# Fitting an antibody to urease subunit beta

This site on urease subunit beta from Haemophilus influenzae mixes acidic and basic side chains with hydrophobic patches and exposed backbone. A binder has to cover the greasy parts while compensating the polar groups for the water they lose.

Target: MIPGEYQLAEGDILANVGRKTVKIEVTNSGDRPIQVGSHYHFFETNNALKFDRTLARGMRLNVPSGNAVRFEPGEVKSVELVAFGGNQIIYGFHNQIDGKL

Starting antibody Fv: VH: QVQLQQSGPRLVRPSQTLSLTCAISGDSITNTVVRWSWIRQSPSRGLEWLGRTYYYGSWDNDYAVSVKSRITVNPDTSRNQFTLQLNSVTPEDTALYYCARYGPPDDSYPPPYFNYWGQGTLVTVSS VL: QSALTQPASVSGSPGQSITISCTGTSSDIGFGDYVNWYQQHPDKAPKVLLYEVSKRPSGVSSRFSGSKSGNTASLTISGLQAEDQADYHCSSYARGNTYVFGGGTKLTVL

Co-folded model of the target and the binder:
């Protein structure tokens, strides 16, 4: 499942264009598996995923494009996140579809 | 701008519940990009993060292991406030208690830090 | 005691440089780059000096710098001034979706 996947505008590079990565620990507190795709805005993931969401604004999973990470019920897993490349415009663009400001 | 105003009793008897309130102005308790936290300070332990409440689709809490069995942090959306309740207190709970907002920098980019603090409430636990 | 270890006190003379250490574990400081530093003057709430190991918010002097190696973070204050006399606290995100502070360091400017 990859609802909420952002499509970022190419070529409109703003001040925060680096490939910053962060590592977080995620727990699936739900009773069902949750899969998160490589392009999904990690801040917006299913609420059953417990982690510090303040670290995930403007971030996606640092995995190859088209890949995903699956969180089994009760699983605790560390993941690496990376900033959306080339199109980091303003935190809070959760209300913006396709990554466009 | 964002301000946090604390209230609550300054003296609590051992075995009772310590209860403090933090009123928020200049921000909403339902702000999804911040966490509403309680931190205490004593000479022997320095600053100690106790726990937080936050909203994203639903309310949730995280608590420090050292107090997890005794602590509750509750939001009150109608008053734009949150509370600390710490049960079964002992003199070791005597400390200066702060509420604080854990949120993004004022210059608009993460990562977050405790950028707004209440004025502090010194709570003494004694008979 | 505190989850992160800091020296209880340090001192220096005006114009000198001093460094305050903050040592944790692979579950906090060693897990990621989440070290923050707070300055606290008497009877005041802490105020952020550095975040993400070494970044300065607007208005914080470039005399304050930070670094990290392994499980140890450092705050360096160069060109020490009388107004730097305060308590200094390190902090970090910790695994288990929690947050930890150091025990604090009292800086005396002689």
């Amino acid at each position: 499942m990859i609802p909420g996947e952002y499509q970022l505008a190419e070529g409109d590079i703003l001040a925060n264009v680096g490939r910053k990565t962060v590592k977080i620990e995620v727990t699936n507190s739900g009773d069902r598996p949750i899969q998160v795709g490589s392009h999904y805005h990690f801040f917006e993931t299913n609420n059953a995923l417990k982690f510090d969401r303040t670290l995930a604004r403007g971030m996606r999973l640092n995995v190859p494009s088209g890949n995903a990470v699956r969180f089994e019920p009760g699983e605790v897993k560390s993941v690496e996140l990376v900033a959306f490349g080339g199109n980091q415009i303003i935190y809070g663009f959760h209300n913006q579809i396709d990554g466009k400001l | 701008q964002v301000q946090l105003q604390q209230s609550g009793p300054r003296l609590v008897r051992p075995s009772q519940t310590l209860s403090l309130t933090c009123a928020i102005s200049g921000d909403s308790i339902t702000n999804t990009v911040v966490r509403w936290s309680w931190i205490r300070q004593s000479p022997s332990r320095g600053l100690e993060w106790l726990g937080r409440t936050y909203y994203y689709g639903s309310w949730d809490n995280d608590y420090a292991v050292s107090v997890k069995s005794r602590i509750t942090v509750n939001p009150d959306t109608s008053r734009n406030q949150f509370t600390l309740q710490l049960n079964s207190v002992t003199p070791e709970d005597t400390a200066l208690y702060y509420c604080a907002r854990y949120g993004p920098p004022d210059d608009s980019y993460p990562p977050p830090y405790f950028n707004y603090w209440g004025q502090g409430t010194l709570v003494t636990v004694s008979s | 005691q505190s989850a992160l270890t800091q020296p209880a006190s340090v001192s220096g003379s005006p114009g000198q440089s001093i460094t305050i250490s903050c040592t944790g574990t692979s579950s906090d400081i060693g897990f990621g780059d989440y070290v923050n530093w707070y300055q606290q003057h008497p009877d005041k709430a802490p105020k952020v000096l550095l975040y993400e190991v070494s970044k300065r918010p607007s208005g914080v002097s470039s005399r304050f710098s930070g670094s990290k190696s392994g499980n140890t973070a450092s705050l360096t204050i160069s060109g020490l001034q009388a107004e730097d006399q305060a308590d200094y606290h390190c902090s970090s995100y910790a695994r288990g979706n929690t947050y930890v502070f150091g025990g604090g360091t009292k800086l005396t400017v002689l």

All structures and binding effects here came from computation, not experiment. Binder residues carry a VH or VL label, unlabelled residues belong to the target, and numbering is sequential along each chain. Each candidate was made from the best design so far, called the reference.

## Candidate 1

The mutations were G to Y at VH position 57 and F to R at VL position 31. The glycine had grazed N47, while the phenylalanine lay against K23, I24 and S78.

Predicted affinity was higher, and this became the reference. The tyrosine packed against N47, and the arginine hydrogen-bonded to the K23 backbone and formed a salt bridge with E25. Fuller packing, charge pairing or both may have helped.

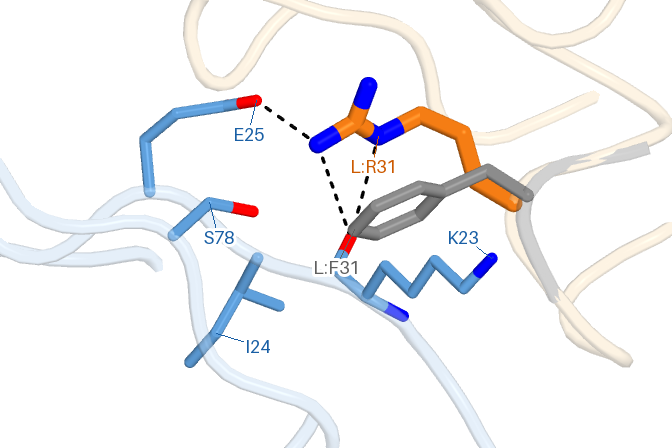
F to R at VL position 31, with the old side chain gray, the new one orange, and target residues K23, I24, E25 and S78 blue. Here and below, any dashes link polar atoms that lie close in one sampled model; the description keeps to bonds found in a majority of the models.

## Candidate 2

S to L at VH position 108 accompanied E to Y at VL position 52. The serine had no regular partner, but the glutamate formed a salt bridge with K20.

The predicted effect was strongly negative. No reliable pose emerged, so the lost charge pair is only a suspect.

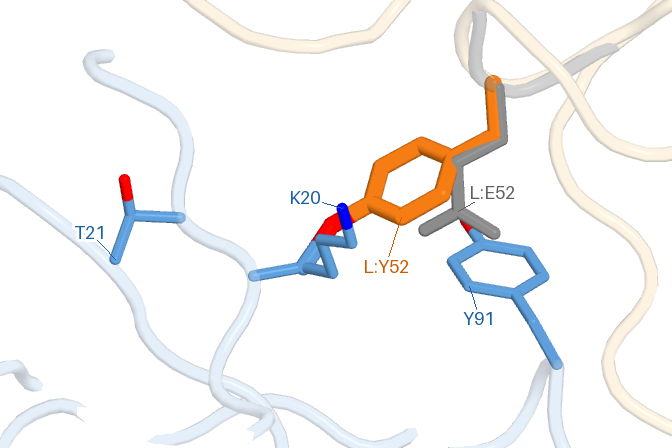
E to Y at VL position 52, with K20 and T21.

## Candidate 3

VH received T to S at position 32, V to I at 33 and Y to S at 54. The threonine had no lasting contact, the valine rested on R57, and the tyrosine brushed F51.

This candidate underperformed in silico. The isoleucine met F43, but VH S54 found no partner and VL R31 lost its salt bridge. Removing the aromatic ring may have loosened the fit.

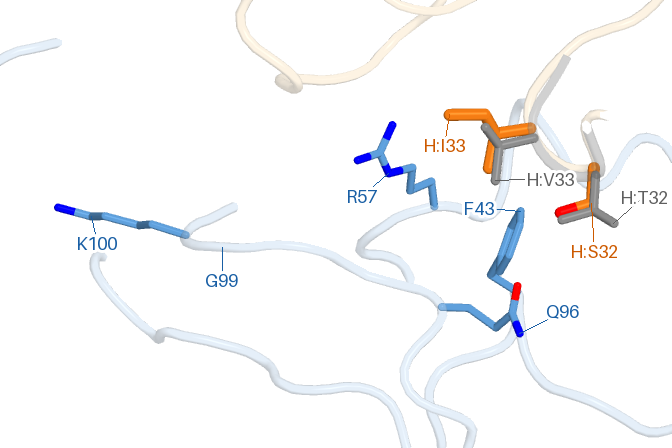
VH mutations T to S at 32 and V to I at 33, with F43 and R57.

## Candidate 4

The VH mutations were T to H at position 32, V to H at 33 and D to M at 107. Only the valine had a steady partner, R57.

Predicted affinity was essentially unchanged, and the reference stayed. The histidines engaged F43 and R57, and the methionine reached N95, Q96 and I97. Losing the salt bridge from VL E52 to K20 may have offset these gains.

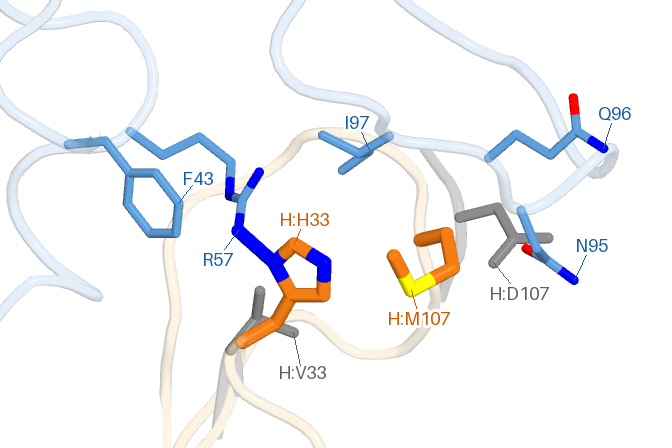
VH mutations V to H at 33 and D to M at 107, with R57, N95, Q96 and I97.

## Candidate 5

VH took Y to L at position 57, P to W at 104 and P to Q at 112. The old residues had touched N47, R57 (lightly) and T54, respectively.

The set was predicted to destabilize the complex. Leucine kept the N47 contact and tryptophan covered T54 and R57, but glutamine only skimmed the surface. Without these prolines, CDR-H3 may have been less rigid.

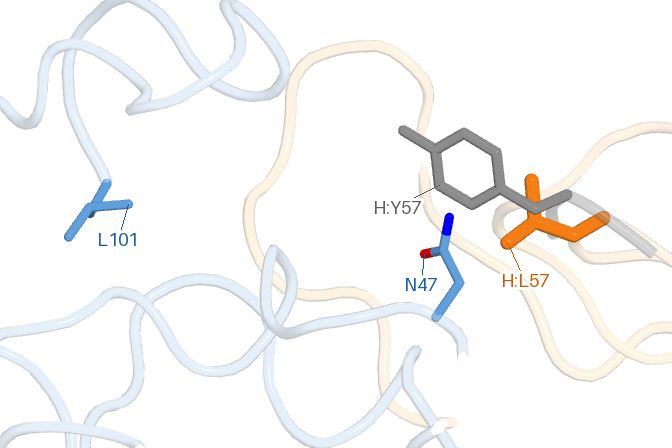
Y to L at VH position 57, with N47 and L101.

## Candidate 6

T to S at VH position 32 and V to I at VH position 33 returned, replacing the unengaged threonine and the valine on R57.

The predicted effect was neutral, so neither was kept. The isoleucine spanned F43 and R57. Candidate 3 differed only by its serine at VH position 54, which implicates that mutation in the earlier decline.

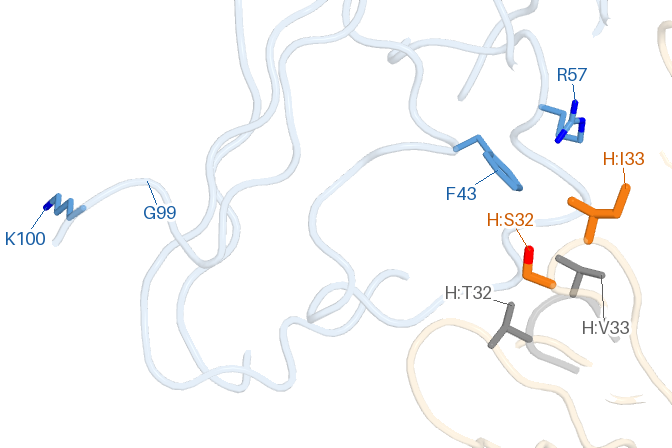
VH mutations T to S at 32 and V to I at 33, with F43 and R57.

## Candidate 7

The same VH pair, T to S at position 32 and V to I at 33, was joined by Y to L at 109. Like the valine, this tyrosine had leaned on R57.

The candidate slightly outperformed the reference in silico, and all three mutations were carried forward. The leucine packed against L101. Comparison with candidate 6 suggests that this hydrophobic pairing supplied the small gain.

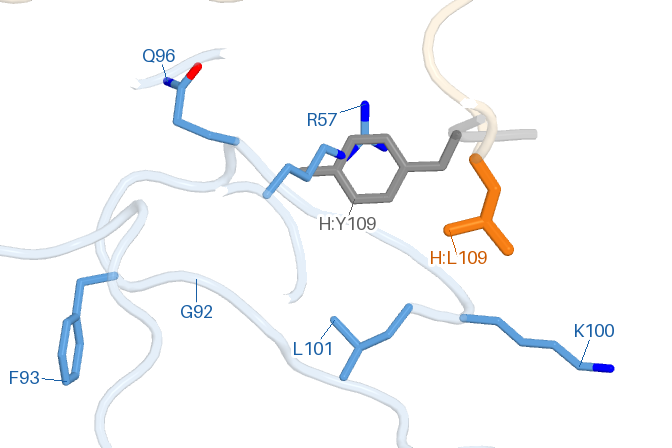
Y to L at VH position 109, with R57 and L101.

## Candidate 8

VH received Y to N at position 57 and L to Y at 109, replacing the partners of N47 and L101. In VL, R to Y at position 31 replaced the partner of K23 and E25.

Predicted affinity was lower, and the pose shifted. VL Y31 made new hydrogen bonds but could not supply a salt bridge, the asparagine hardly reached N47, and VL D33 let go of K20 and T21. Those losses probably outweighed the gains.

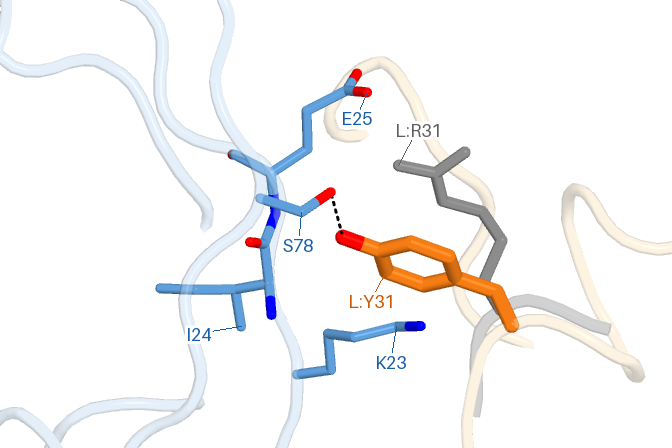
R to Y at VL position 31, with K23, I24, E25 and S78.

## Candidate 9

Y to G at VH position 57 and L to V at VH position 109 again altered the partners of N47 and L101. Y to P at VL position 93 replaced a ring resting on V22, I24 and L55.

The predicted effect was negative. In a shifted pose, the valine met I13 and R57, while glycine and proline made only glancing contacts. VH R52 also lost its salt bridge with D52, a plausible part of the cost.

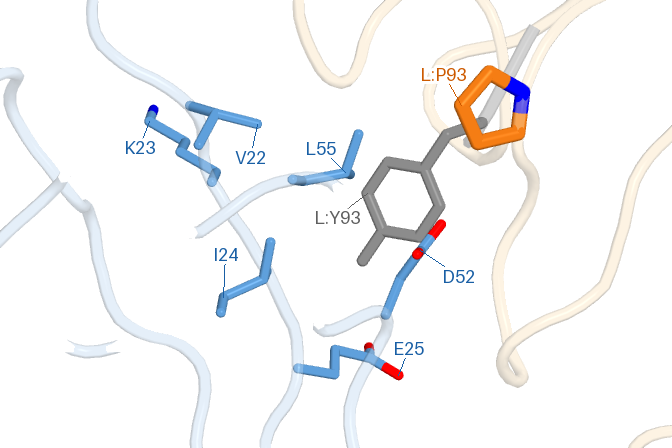
Y to P at VL position 93, with V22, I24 and L55.

## Candidate 10

Y to H at VH position 57 came with two VL mutations, G to Y at 96 and Y to N at 99. The first site had packed against N47, and the others hydrogen-bonded to E25 and D52, respectively.

Predicted affinity was far lower. The histidine moved to F93, and VL Y96 kept the backbone bond to E25. The D52 bond vanished, as did the hold of VL D33 on T21, suggesting that lost polar anchors mattered.

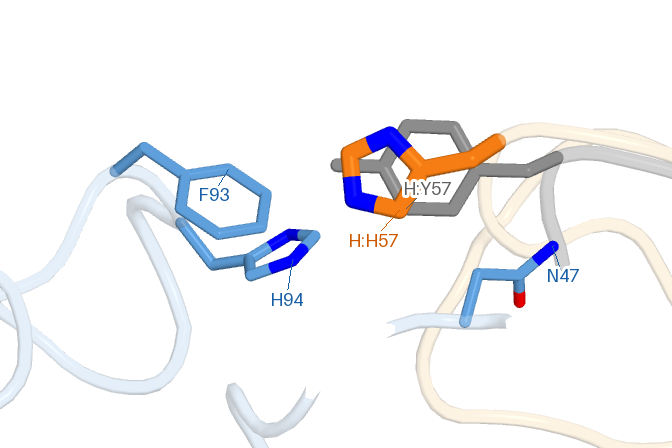
Y to H at VH position 57, with N47 and F93.

## Candidate 11

VL took Y to P at position 93 and R to I at 95. The tyrosine had covered V22, I24 and L55, while the arginine just reached E25.

The pair was predicted to destabilize the complex severely. Proline retained only L55, isoleucine found no partner, and VL R31 lost its salt bridge. Positive charge near E25 may have mattered more than the light contact implied.

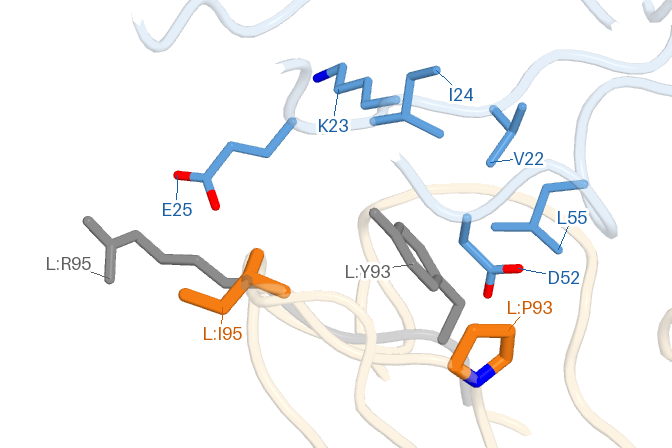
VL mutations Y to P at 93 and R to I at 95, with E25 and L55.

## Candidate 12

VH received S to N at position 32, previously unengaged, and Y to Q at 57, beside N47. D to Q at VL position 33 replaced an aspartate that touched K20 and hydrogen-bonded to the T21 backbone.

This design underperformed by a wide margin in silico. VH Q57 bonded to the N47 backbone, but VL Q33 scarcely met T21, and VL R31 lost E25. Glutamine may have been too long to fit against that strand.

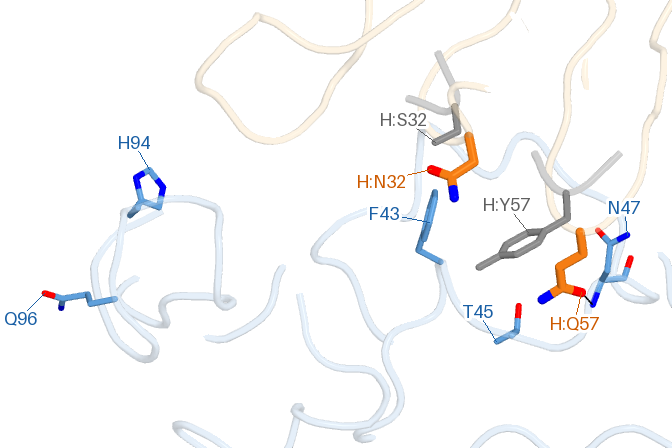
VH mutations S to N at 32 and Y to Q at 57, with F43 and N47.

## Candidate 13

R to S at VH position 35 and S to D at VH position 108 joined Y to P at VL position 93. The arginine had pressed against T54, the serine was free, and the tyrosine covered V22, I24 and L55.

Predicted affinity was higher, making this the reference. The new serine grazed T54, the aspartate had no steady partner, and the proline kept L55. Elsewhere, VH I33 and VH Y56 settled onto F43. Removing a bulky cation near R53 and R57 might have helped, but no mutation was isolated, and the contacts leave the gain largely unexplained.

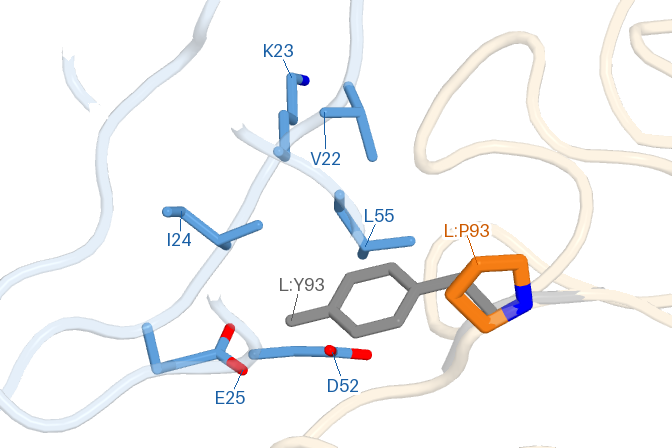
Y to P at VL position 93, with V22, I24 and L55.

## Candidate 14

VH took Y to Q at position 54, which had rested on R53, and D to S at the unengaged position 108. R to F at VL position 31 replaced the partner of K23 and E25.

Together they had a negative predicted effect. Both new VH residues made hydrogen bonds, and the phenylalanine lay against K23 and I24. These gains apparently could not replace the arginine's polar contacts.

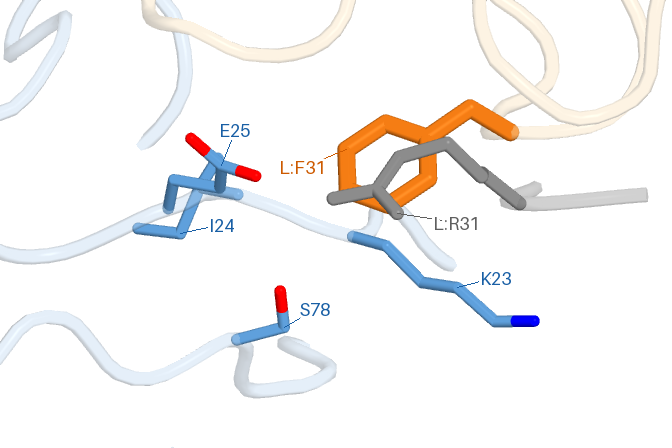
R to F at VL position 31, with K23, I24 and E25.

## Candidate 15

In VH, Y to W at position 54 and P to S at 112 replaced residues lying against R53 and T54.

Predicted affinity held about level, and the reference stayed. Tryptophan preserved the R53 packing, and serine hydrogen-bonded to the T54 backbone, so each seemed an adequate substitute.

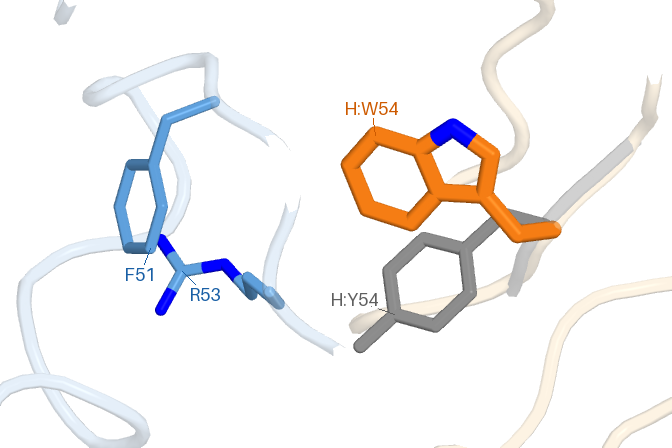
Y to W at VH position 54, with F51 and R53.

## Candidate 16

Y to E at VH position 54 was paired with N to H at VL position 97. The tyrosine had contacted R53, and the asparagine had engaged F51 and the E25 backbone.

The result was much lower predicted affinity. Histidine kept both contacts, but the glutamate sat close to D52, making repulsion between negative charges a likely cause.

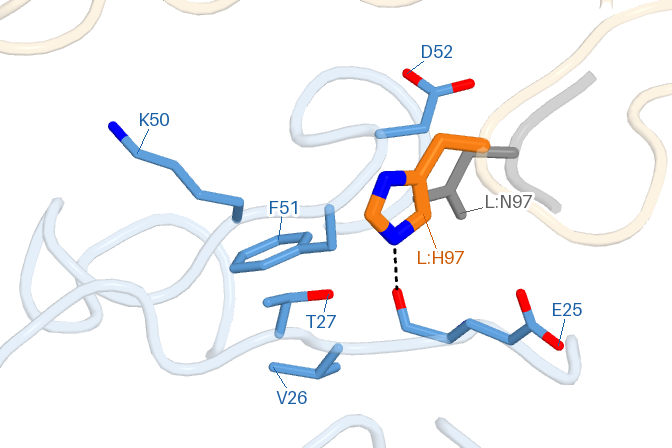
N to H at VL position 97, with E25 and F51.

## Candidate 17

D to S at the unengaged VH position 108 accompanied R to Y at VL position 31 and R to S at VL position 95. The first arginine had held K23 and E25, and the second brushed E25.

These mutations were predicted to destabilize the complex greatly. The tyrosine merely packed against K23, although VH S108 gained a backbone bond to R57. Removing both positive charges near E25 probably contributed.

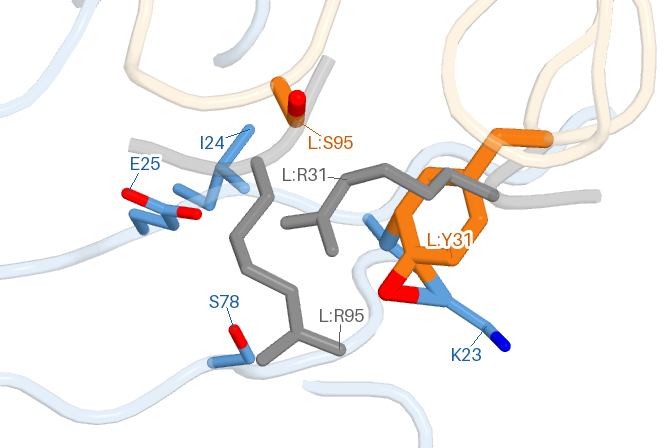
VL mutations R to Y at 31 and R to S at 95, with K23 and E25.

## What this target wants

Candidate 13 was the overall best, with a confidently modelled interface and far higher predicted affinity than the start. It carried S32, I33, S35, Y57, D108 and L109 in VH, and R31 and P93 in VL.

Final design: VH: QVQLQQSGPRLVRPSQTLSLTCAISGDSITNSIVSWSWIRQSPSRGLEWLGRTYYYYSWDNDYAVSVKSRITVNPDTSRNQFTLQLNSVTPEDTALYYCARYGPPDDDLPPPYFNYWGQGTLVTVSS VL: QSALTQPASVSGSPGQSITISCTGTSSDIGRGDYVNWYQQHPDKAPKVLLYEVSKRPSGVSSRFSGSKSGNTASLTISGLQAEDQADYHCSSPARGNTYVFGGGTKLTVL

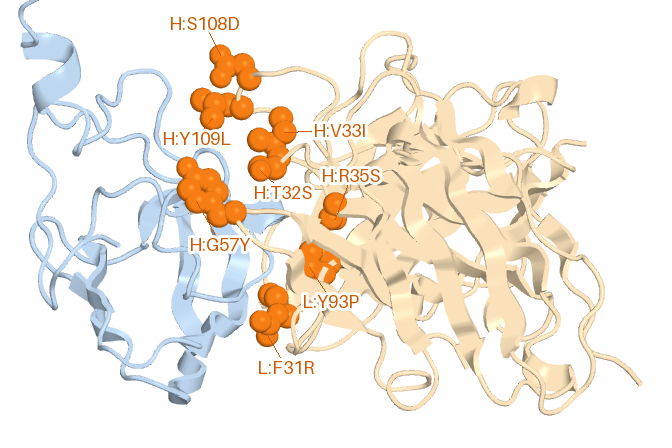
The final complex, with the target pale blue, the binder pale orange and side chains that differ from the start as orange spheres.

The predictions favored precise polar partners along the target's K20 to E25 stretch: arginine at VL position 31 for E25 and the K23 backbone, a short aspartate at VL 33 for the T21 backbone, and glutamate at VL 52 for K20. They also favored keeping VL R95 near E25, and VH R52 and VL Y99 on D52.

Around F43, N47 and R53, the preferred designs had aromatic rings at VH positions 54, 56 and 57. VH Y102 and VL Y34 covered L55, and leucine at VH 109 offered a small predicted gain.

Most mutations came in groups, so individual assignments remain tentative. Still, the predictions argued against serine or an acid at VH position 54, against stripping positive charge from around E25, and against trading salt bridges for extra packing.